Substitutions in a minibinder directed at a Rhodobacterales transcription elongation factor

The target was a transcription elongation factor from Rhodobacterales, or possibly one domain of it.

Target sequence: MDKQALKAAMLALEAAELQEAREHYEAYLQESRLAENEPHERDEMASARIAADLAHGFDAPIHDHEAKIMALRDMDFAPRDSVGPGAVVSWNGRNFVVAVATQRFEVDGETYMGISMDSPVYRKIDGLAAGETFEMNGIEITLDRVV

Starting minibinder sequence: GSIKEIIEEVEEYLENVEEEIDRNPVDPELVRFARNLIKILRKLLKELKEIDDSDDEDDEEVKPLKRNIKPIRRMLKRLMRRYREQRDDL

Predicted complex (target, then binder):
Amino acid sequence: MDKQALKAAMLALEAAELQEAREHYEAYLQESRLAENEPHERDEMASARIAADLAHGFDAPIHDHEAKIMALRDMDFAPRDSVGPGAVVSWNGRNFVVAVATQRFEVDGETYMGISMDSPVYRKIDGLAAGETFEMNGIEITLDRVV
Amino acid sequence: GSIKEIIEEVEEYLENVEEEIDRNPVDPELVRFARNLIKILRKLLKELKEIDDSDDEDDEEVKPLKRNIKPIRRMLKRLMRRYREQRDDL
């Protein structure tokens, strides 16, 4: 397993999400502007106000993705024997990266999903080693791998 | 469809989404973004209700509101697919 390739893939995902959020913000911000020295129709005034609200709605996503990129950059992805930041964990045929929350992504033909240290599942698995168990939704699960 | 039908349809969708994310909030980051989009849609619906005059569906004030509801619903539907993906995998 190439954990530096996983880190790079996650950084690329977050960079793409950040870019998309910024593009939405900038497009709506541009739509929100009215020429100050010109009269404007009711339709234009309403559209500008709505666009301003929509642009503002992207402030939090932009901030969140910036924070996730910084967290990933500072995170140690060296191989580990117990669950913690930068660990890759597996159960029930699924692979997770303890870092930031992500969608499903593929590296070298294997599917992964990032989970954050703020997630409820992390509180259940933090510090566990391979072969240890935890409970989720009333079901006992064996942690198959920690790397 | 009519302004009242749009309002009712979107309100029902938002209620269903809120119940879903409240029942199983697996990703605080996605839940926060979803709630922000819900807030924006409710603001648009409130403004649409305030100008809902049953006799004028093509009012200049109605057009910009209707124009923005569909794209934001689409964004929220995309976020809900990501939310359900995490719920199912975890």

Every structure and binding outcome described here was computed, and none was measured.

Mutant 1 changed lysine 63 to leucine and glutamine 86 to isoleucine, both in binder helix 3. Following these substitutions, the binder was predicted to bind less tightly than the starting design, which remained the current lead. Lys63 had only grazed target Asp43, whereas Gln86 had hydrogen-bonded to the backbone of target Thr102 and rested against Met113. Isoleucine cannot form that side-chain bond, a possible cause, but the mutant could not be placed reliably on the target.

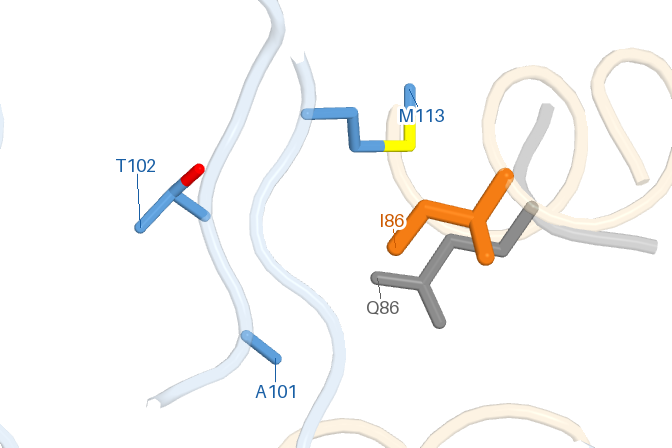
Binder glutamine 86 to isoleucine, with the old side chain in gray, the new one in orange, and target Ala101, Thr102 and Met113 in blue. Here and below, any dashes link polar atoms that lie close in one sampled model; a bond that most other predictions lack is treated as absent in the text.

Mutant 2 changed proline 64 to leucine and isoleucine 72 to leucine in helix 3. Modeling suggested that the binder roughly retained its affinity, and neither substitution was kept. Position 64 exchanged target Ala46 for Ile50 while staying against Ser47, and Leu72 loosened the contact with target Leu54. Binder Glu61 also lost its salt bridge to target Arg42, so these contacts appeared to have some latitude.

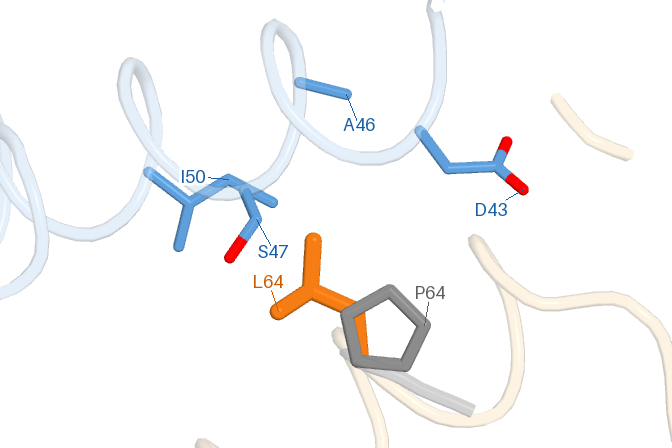
Binder proline 64 to leucine, with target Asp43, Ala46, Ser47 and Ile50.

Mutant 3, with aspartate 89 to glycine and leucine 90 to glutamine at the binder's C-terminus, registered about level in predicted affinity and was not adopted. Asp89's salt bridges to target Arg94 and Arg104 gave way to a backbone hydrogen bond with Arg94. Leu90 had covered target Phe96, Ile115 and Val121, of which glutamine retained Ile115. The terminal side chains thus seemed to contribute less than their contacts implied.

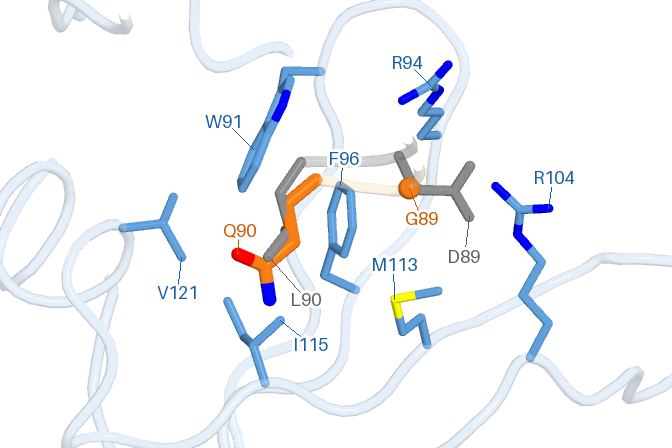
Binder aspartate 89 to glycine and leucine 90 to glutamine, with target Arg94, Phe96, Arg104, Ile115 and Val121.

Mutant 4 was evaluated with leucine 65 to isoleucine and arginine 82 to lysine in helix 3, which together helped predicted binding. It became the current lead, and both substitutions were carried forward. Ile65 touched target Ile50 more lightly than leucine had, and Lys82 preserved the salt bridge to target Glu17. Binder Glu85 gained a hydrogen bond to the backbone of target Arg104, although binder Lys43 came near the similarly charged target Arg49. The helix may have seated better, but the contacts did not clearly explain the gain.

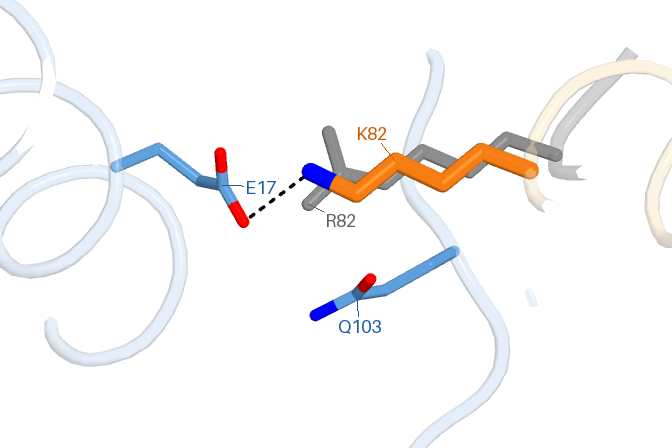
Binder arginine 82 to lysine, with target Glu17 and Gln103.

Mutant 5, with glutamate 85 to proline and aspartate 88 to serine in helix 3, was a far weaker predicted binder than the current lead. Glu85 had held target Arg104 through a salt bridge and a backbone hydrogen bond, whereas Pro85 merely brushed target Met113. Position 88 stayed marginal to target Arg94. Proline lacks the amide hydrogen that a helix uses, and local distortion could explain why binder Gln86 also lost target Thr102 and Met113.

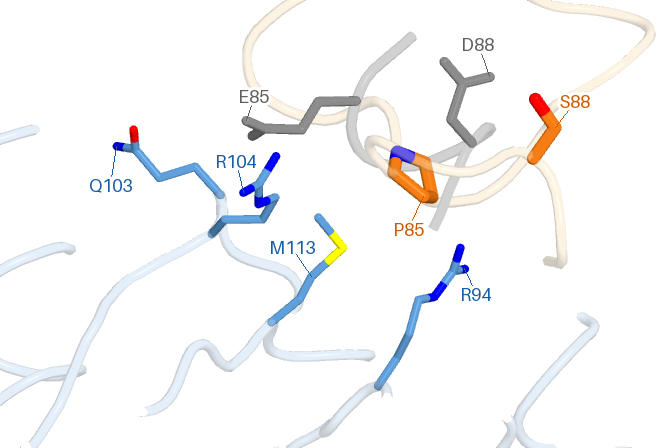
Binder glutamate 85 to proline and aspartate 88 to serine, with target Arg94, Gln103, Arg104 and Met113.

Mutant 6 changed lysine 43 to arginine in helix 2 and glutamine 86 to methionine in helix 3. Its modeled affinity appeared lower than that of the current lead. Arg43 behaved like lysine, pairing with target Asp53 close to Arg49. Met86 lay against target Ala101 and Met113 but gave up the hydrogen bond to Thr102. As in mutant 1, a nonpolar side chain seemed a poor replacement for the glutamine amide.

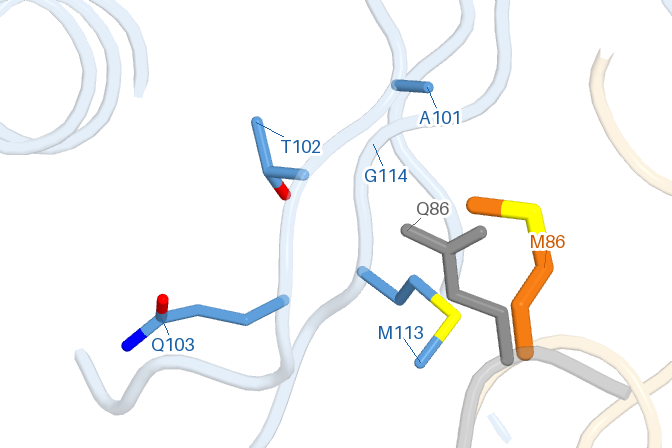
Binder glutamine 86 to methionine, with target Ala101, Thr102 and Met113.

Following asparagine 36 to leucine in helix 2 and proline 64 to leucine in helix 3, mutant 7 was predicted to bind less tightly than the current lead. Leu36 settled on target Gly57, which asparagine had only skimmed. Leu64 kept target Ser47 but lost Asp43 and Ala46, and binder Asp58 and Glu61 both released target Arg42. Leu64 had been tolerated in mutant 2, though in a different background, so the responsible substitution remained uncertain.

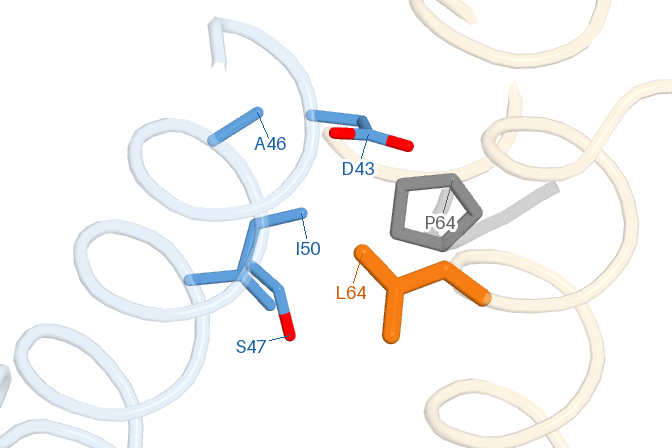
Binder proline 64 to leucine, with target Asp43, Ala46, Ser47 and Ile50.

Modeling suggested that, upon changing aspartate 89 to proline and leucine 90 to proline at the C-terminus, mutant 8 lost affinity relative to the current lead. Pro89 met target Phe96 but forfeited the bonds to Arg94 and Arg104, and Pro90 scarcely reached the hydrophobic patch that leucine had covered. Since mutant 3 had tolerated replacing both side chains, proline's backbone constraints were the likelier cause.

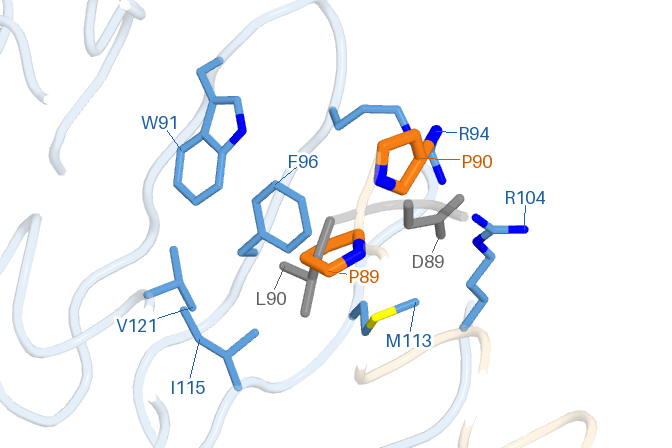
Binder aspartate 89 to proline and leucine 90 to proline, with target Trp91, Arg94, Phe96 and Arg104.

Mutant 9, with arginine 32 to glutamine and lysine 43 to valine in helix 2, registered far below the current lead in predicted affinity. The original residues had formed salt bridges to target Asp64 and Asp53, respectively, and neither replacement engaged the target consistently. The bridges to target Arg42 also disappeared. A new one between binder Arg67 and target Glu31 evidently did not compensate, suggesting that charge pairing along helix 2 mattered.

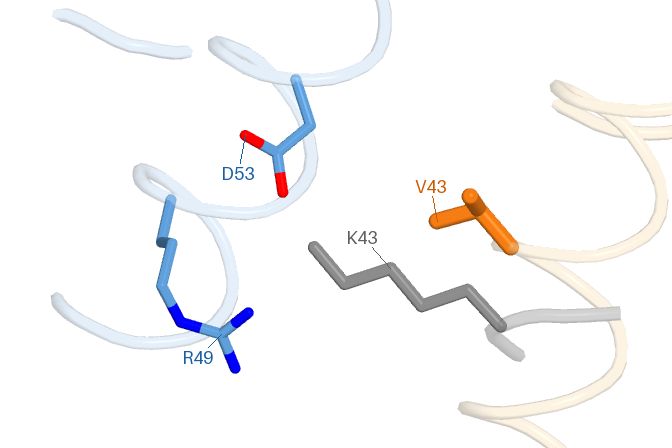
Binder lysine 43 to valine, with target Arg49 and Asp53.

Mutant 10 was evaluated with glutamate 29 to aspartate in helix 2 and glutamine 86 to methionine in helix 3, which hurt predicted binding relative to the current lead. Glu29 had lain against target Asp64 and Lys68. The shorter aspartate formed a salt bridge with that lysine but placed its charge near target Asp64. Met86 again lacked the hydrogen bond to target Thr102, a plausible cause shared with mutant 6.

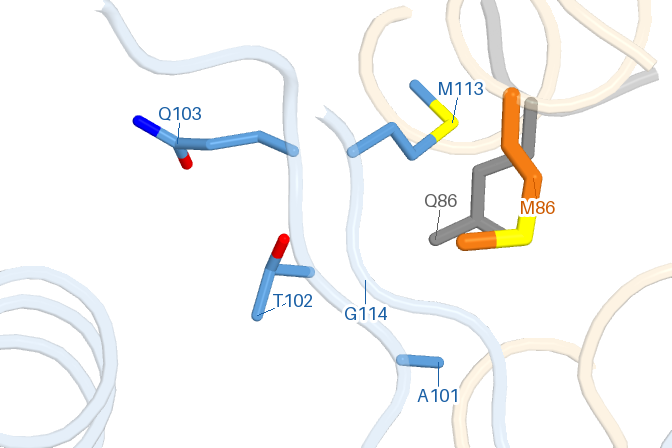
Binder glutamine 86 to methionine, with target Ala101, Thr102 and Met113.

Mutant 11, with lysine 43 to serine in helix 2 and glutamate 60 to aspartate in helix 3, was a weaker predicted binder than the current lead. Ser43 lost the salt bridge to target Asp53. Asp60 gained a backbone hydrogen bond to target Ser47 but pressed against Asp43, which glutamate had hardly touched. Both the lost attraction and the closer approach of two acids could have contributed.

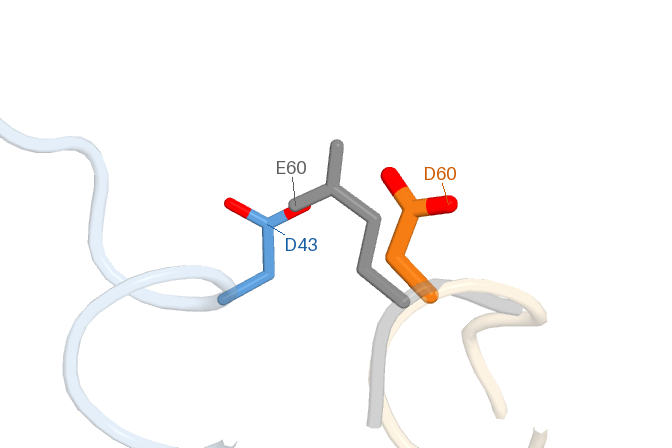
Binder glutamate 60 to aspartate beside target Asp43, with the old binder superposed on the new pose.

Mutant 12 changed glutamate 29 to methionine in helix 2 and glutamate 85 to tyrosine in helix 3. Its computed affinity appeared lower than that of the current lead. Met29 preserved the contacts with target Asp64 and Lys68, while Tyr85 made only glancing contact with target Arg104. Losing the salt bridge and hydrogen bond to that arginine was the more apparent explanation.

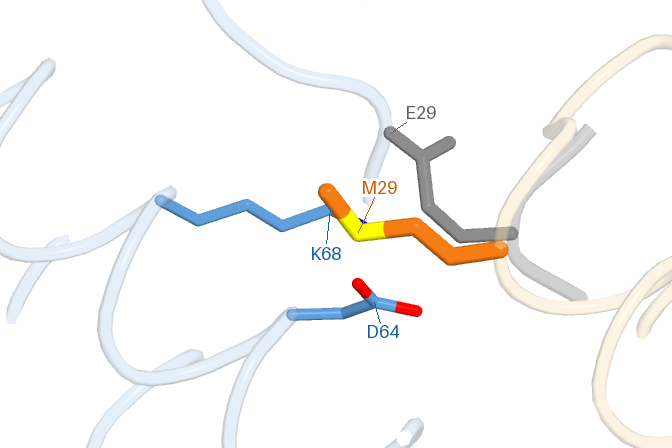
Binder glutamate 29 to methionine, with target Asp64 and Lys68.

Following glutamate 47 to isoleucine in helix 2 and lysine 82 to arginine in helix 3, mutant 13 was expected to bind less tightly than the current lead. Position 47 traded a salt bridge with target Arg49 for nonpolar contact with Ile50. The restored Arg82 kept target Glu17 and reached Gln103. The binder shifted, and its Lys43 lost target Asp53. Weaker charge pairing may have been responsible, though the mutant also undid part of mutant 4.

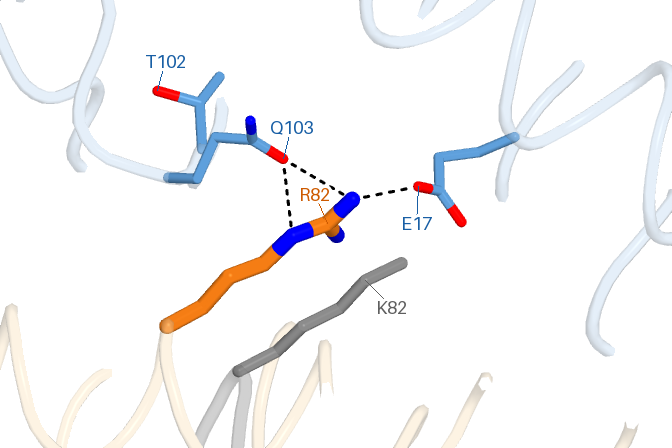
Binder lysine 82 to arginine, with target Glu17, Thr102 and Gln103.

Mutant 14 changed aspartate 27 to glutamate, in the loop before helix 2, and glutamate 85 to tyrosine in helix 3. Modeling suggested a large loss of affinity relative to the current lead. The longer Glu27 kept target Ala101, reached Ser119 and hydrogen-bonded to Ser116. However, Tyr85 leaned on target Arg104 without glutamate's polar bonds, and binder Phe33 left target Phe58. The new loop contacts may have come at the expense of more valuable ones.

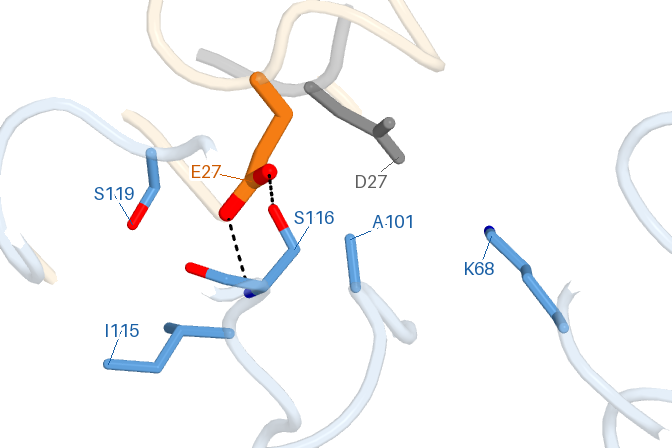
Binder aspartate 27 to glutamate, with target Ala101, Ser116 and Ser119.

Mutant 15, with aspartate 27 to leucine in the same loop and arginine 32 to isoleucine in helix 2, registered far below the current lead in predicted affinity. Neither new side chain stayed on the target, so the contact with target Ala101 and the salt bridge to Asp64 were lost. Binder Glu85 also lost its hydrogen bond to target Arg104. Together with mutant 9, this implicated binder Arg32, although it was never replaced alone.

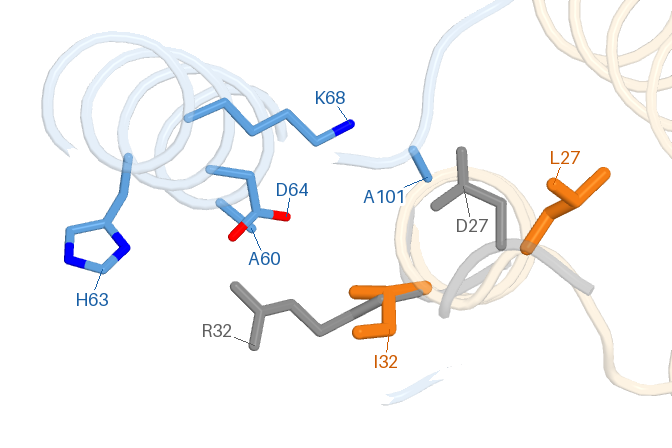
Binder aspartate 27 to leucine and arginine 32 to isoleucine, with target Asp64, Lys68 and Ala101.

Mutant 16 was evaluated with glutamate 29 to arginine in helix 2 and lysine 82 to tyrosine in helix 3, which greatly hurt predicted binding relative to the current lead. No dependable model of the complex emerged. On chemical grounds, tyrosine could not maintain the salt bridge to target Glu17, and arginine might have been repelled by target Lys68, against which Glu29 had rested.

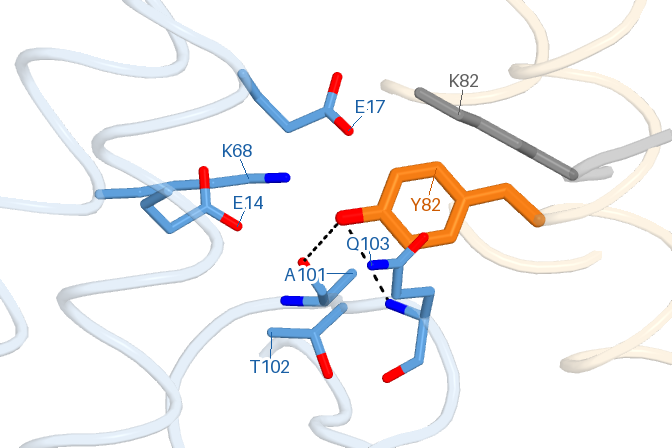
Binder lysine 82 to tyrosine, with target Glu14, Glu17 and Gln103.

Mutant 17, with proline 64 to lysine and methionine 75 to leucine in helix 3, was a weaker predicted binder than the current lead. Leu75 remained against target Phe58. Lys64 only grazed target Ser47, whereas proline had fitted against Asp43, Ala46 and Ser47. The salt bridges to target Arg42 and the hydrogen bond from binder Arg67 to target Ser47 were also lost, suggesting that the long, charged side chain unsettled this end of the helix.

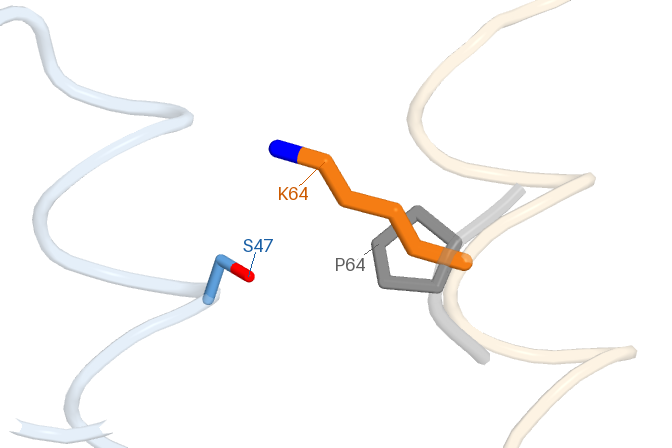
Binder proline 64 to lysine beside target Ser47, with the old binder superposed on the new pose.

Mutant 18 changed leucine 14 to isoleucine in helix 1 and isoleucine 40 to valine in helix 2. Its modeled affinity appeared lower than that of the current lead. Position 14 had no persistent target contact in either form, and Val40 still met target Leu54, so the direct contacts explained little. Binder Asp58 lost target Arg42 and binder Pro64 lost target Ala46, perhaps through altered packing of the helices.

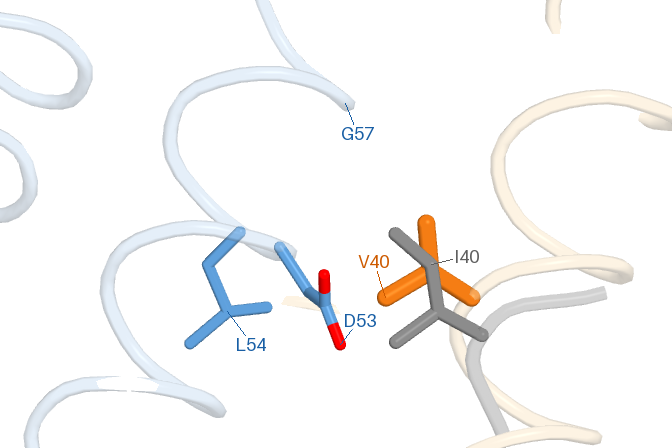
Binder isoleucine 40 to valine, with target Asp53, Leu54 and Gly57.

Following valine 26 to aspartate in the loop before helix 2 and asparagine 36 to tyrosine within that helix, mutant 19 was predicted to bind more tightly than the current lead, and replaced it. Valine had made no lasting contact, but Asp26 lay against target Ser119 and Val121 and hydrogen-bonded to the latter's backbone. Where asparagine had skimmed the surface, Tyr36 covered target His56 and Gly57 and hydrogen-bonded to the backbone of Asp53. A glycine leaves room on a helix surface that plausibly suited the ring. Binder Lys82 also gained a hydrogen bond to target Gln103. Neither substitution could be credited alone.

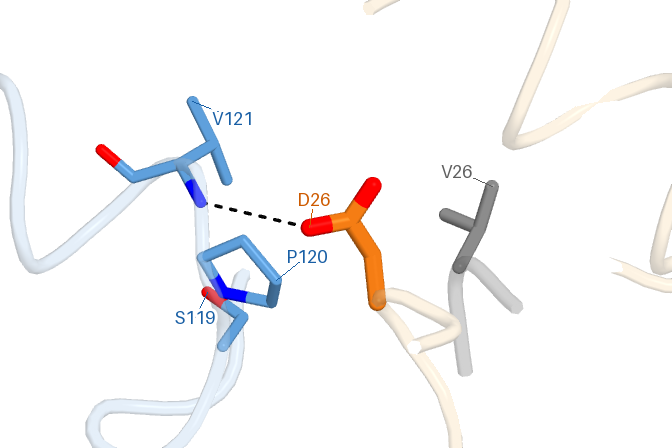
Binder valine 26 to aspartate, with target Ser119, Pro120 and Val121.

Mutant 19 was the best design overall, with a confidently modeled interface and far better predicted binding than the starting design. It carried valine 26 to aspartate, asparagine 36 to tyrosine, leucine 65 to isoleucine and arginine 82 to lysine.

Final minibinder sequence: GSIKEIIEEVEEYLENVEEEIDRNPDDPELVRFARYLIKILRKLLKELKEIDDSDDEDDEEVKPIKRNIKPIRRMLKRLMRKYREQRDDL

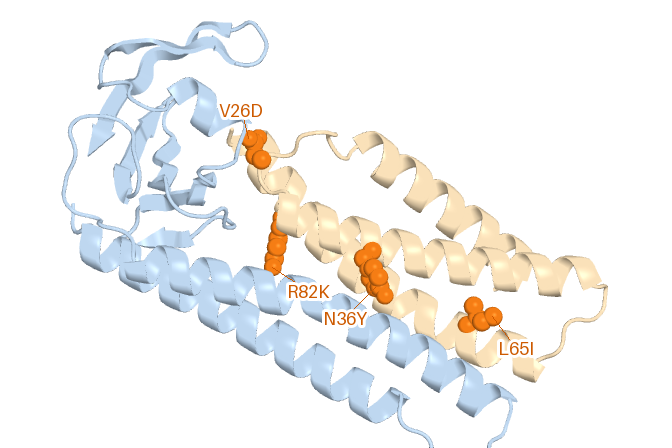
The final complex, with the target in pale blue, the binder in pale orange, and side chains that differ from the start as orange spheres.

The predictions favored a nonpolar center bordered by matched charges and hydrogen bonds to the target backbone, although paired substitutions left each position's role an inference. At the center, binder Phe33 and Met75 met target Phe58, binder Ile40 and Ile72 met target Leu54, and binder Leu44 met target Ile50. Around it, the models favored basic binder residues at 32, 43 and 82, facing target Asp64, Asp53 and Glu17, and acidic ones at 47 and 85, facing target Arg49 and Arg104. Binder Asp58 and Glu61 paired with target Arg42. Binder Asp26, Tyr36, Glu85 and Gln86 supplied polar groups that reached the target backbone.

The predictions disfavored designs that removed the helix 2 salt bridges, made position 86 nonpolar, or placed tyrosine at 82 or 85, lysine at 64, or prolines near the C-terminus. Other replacements at 89 and 90 were tolerated, as were leucines at 64 and 72 together. New contacts were most promising when the central packing and the surrounding charge pairs survived alongside them.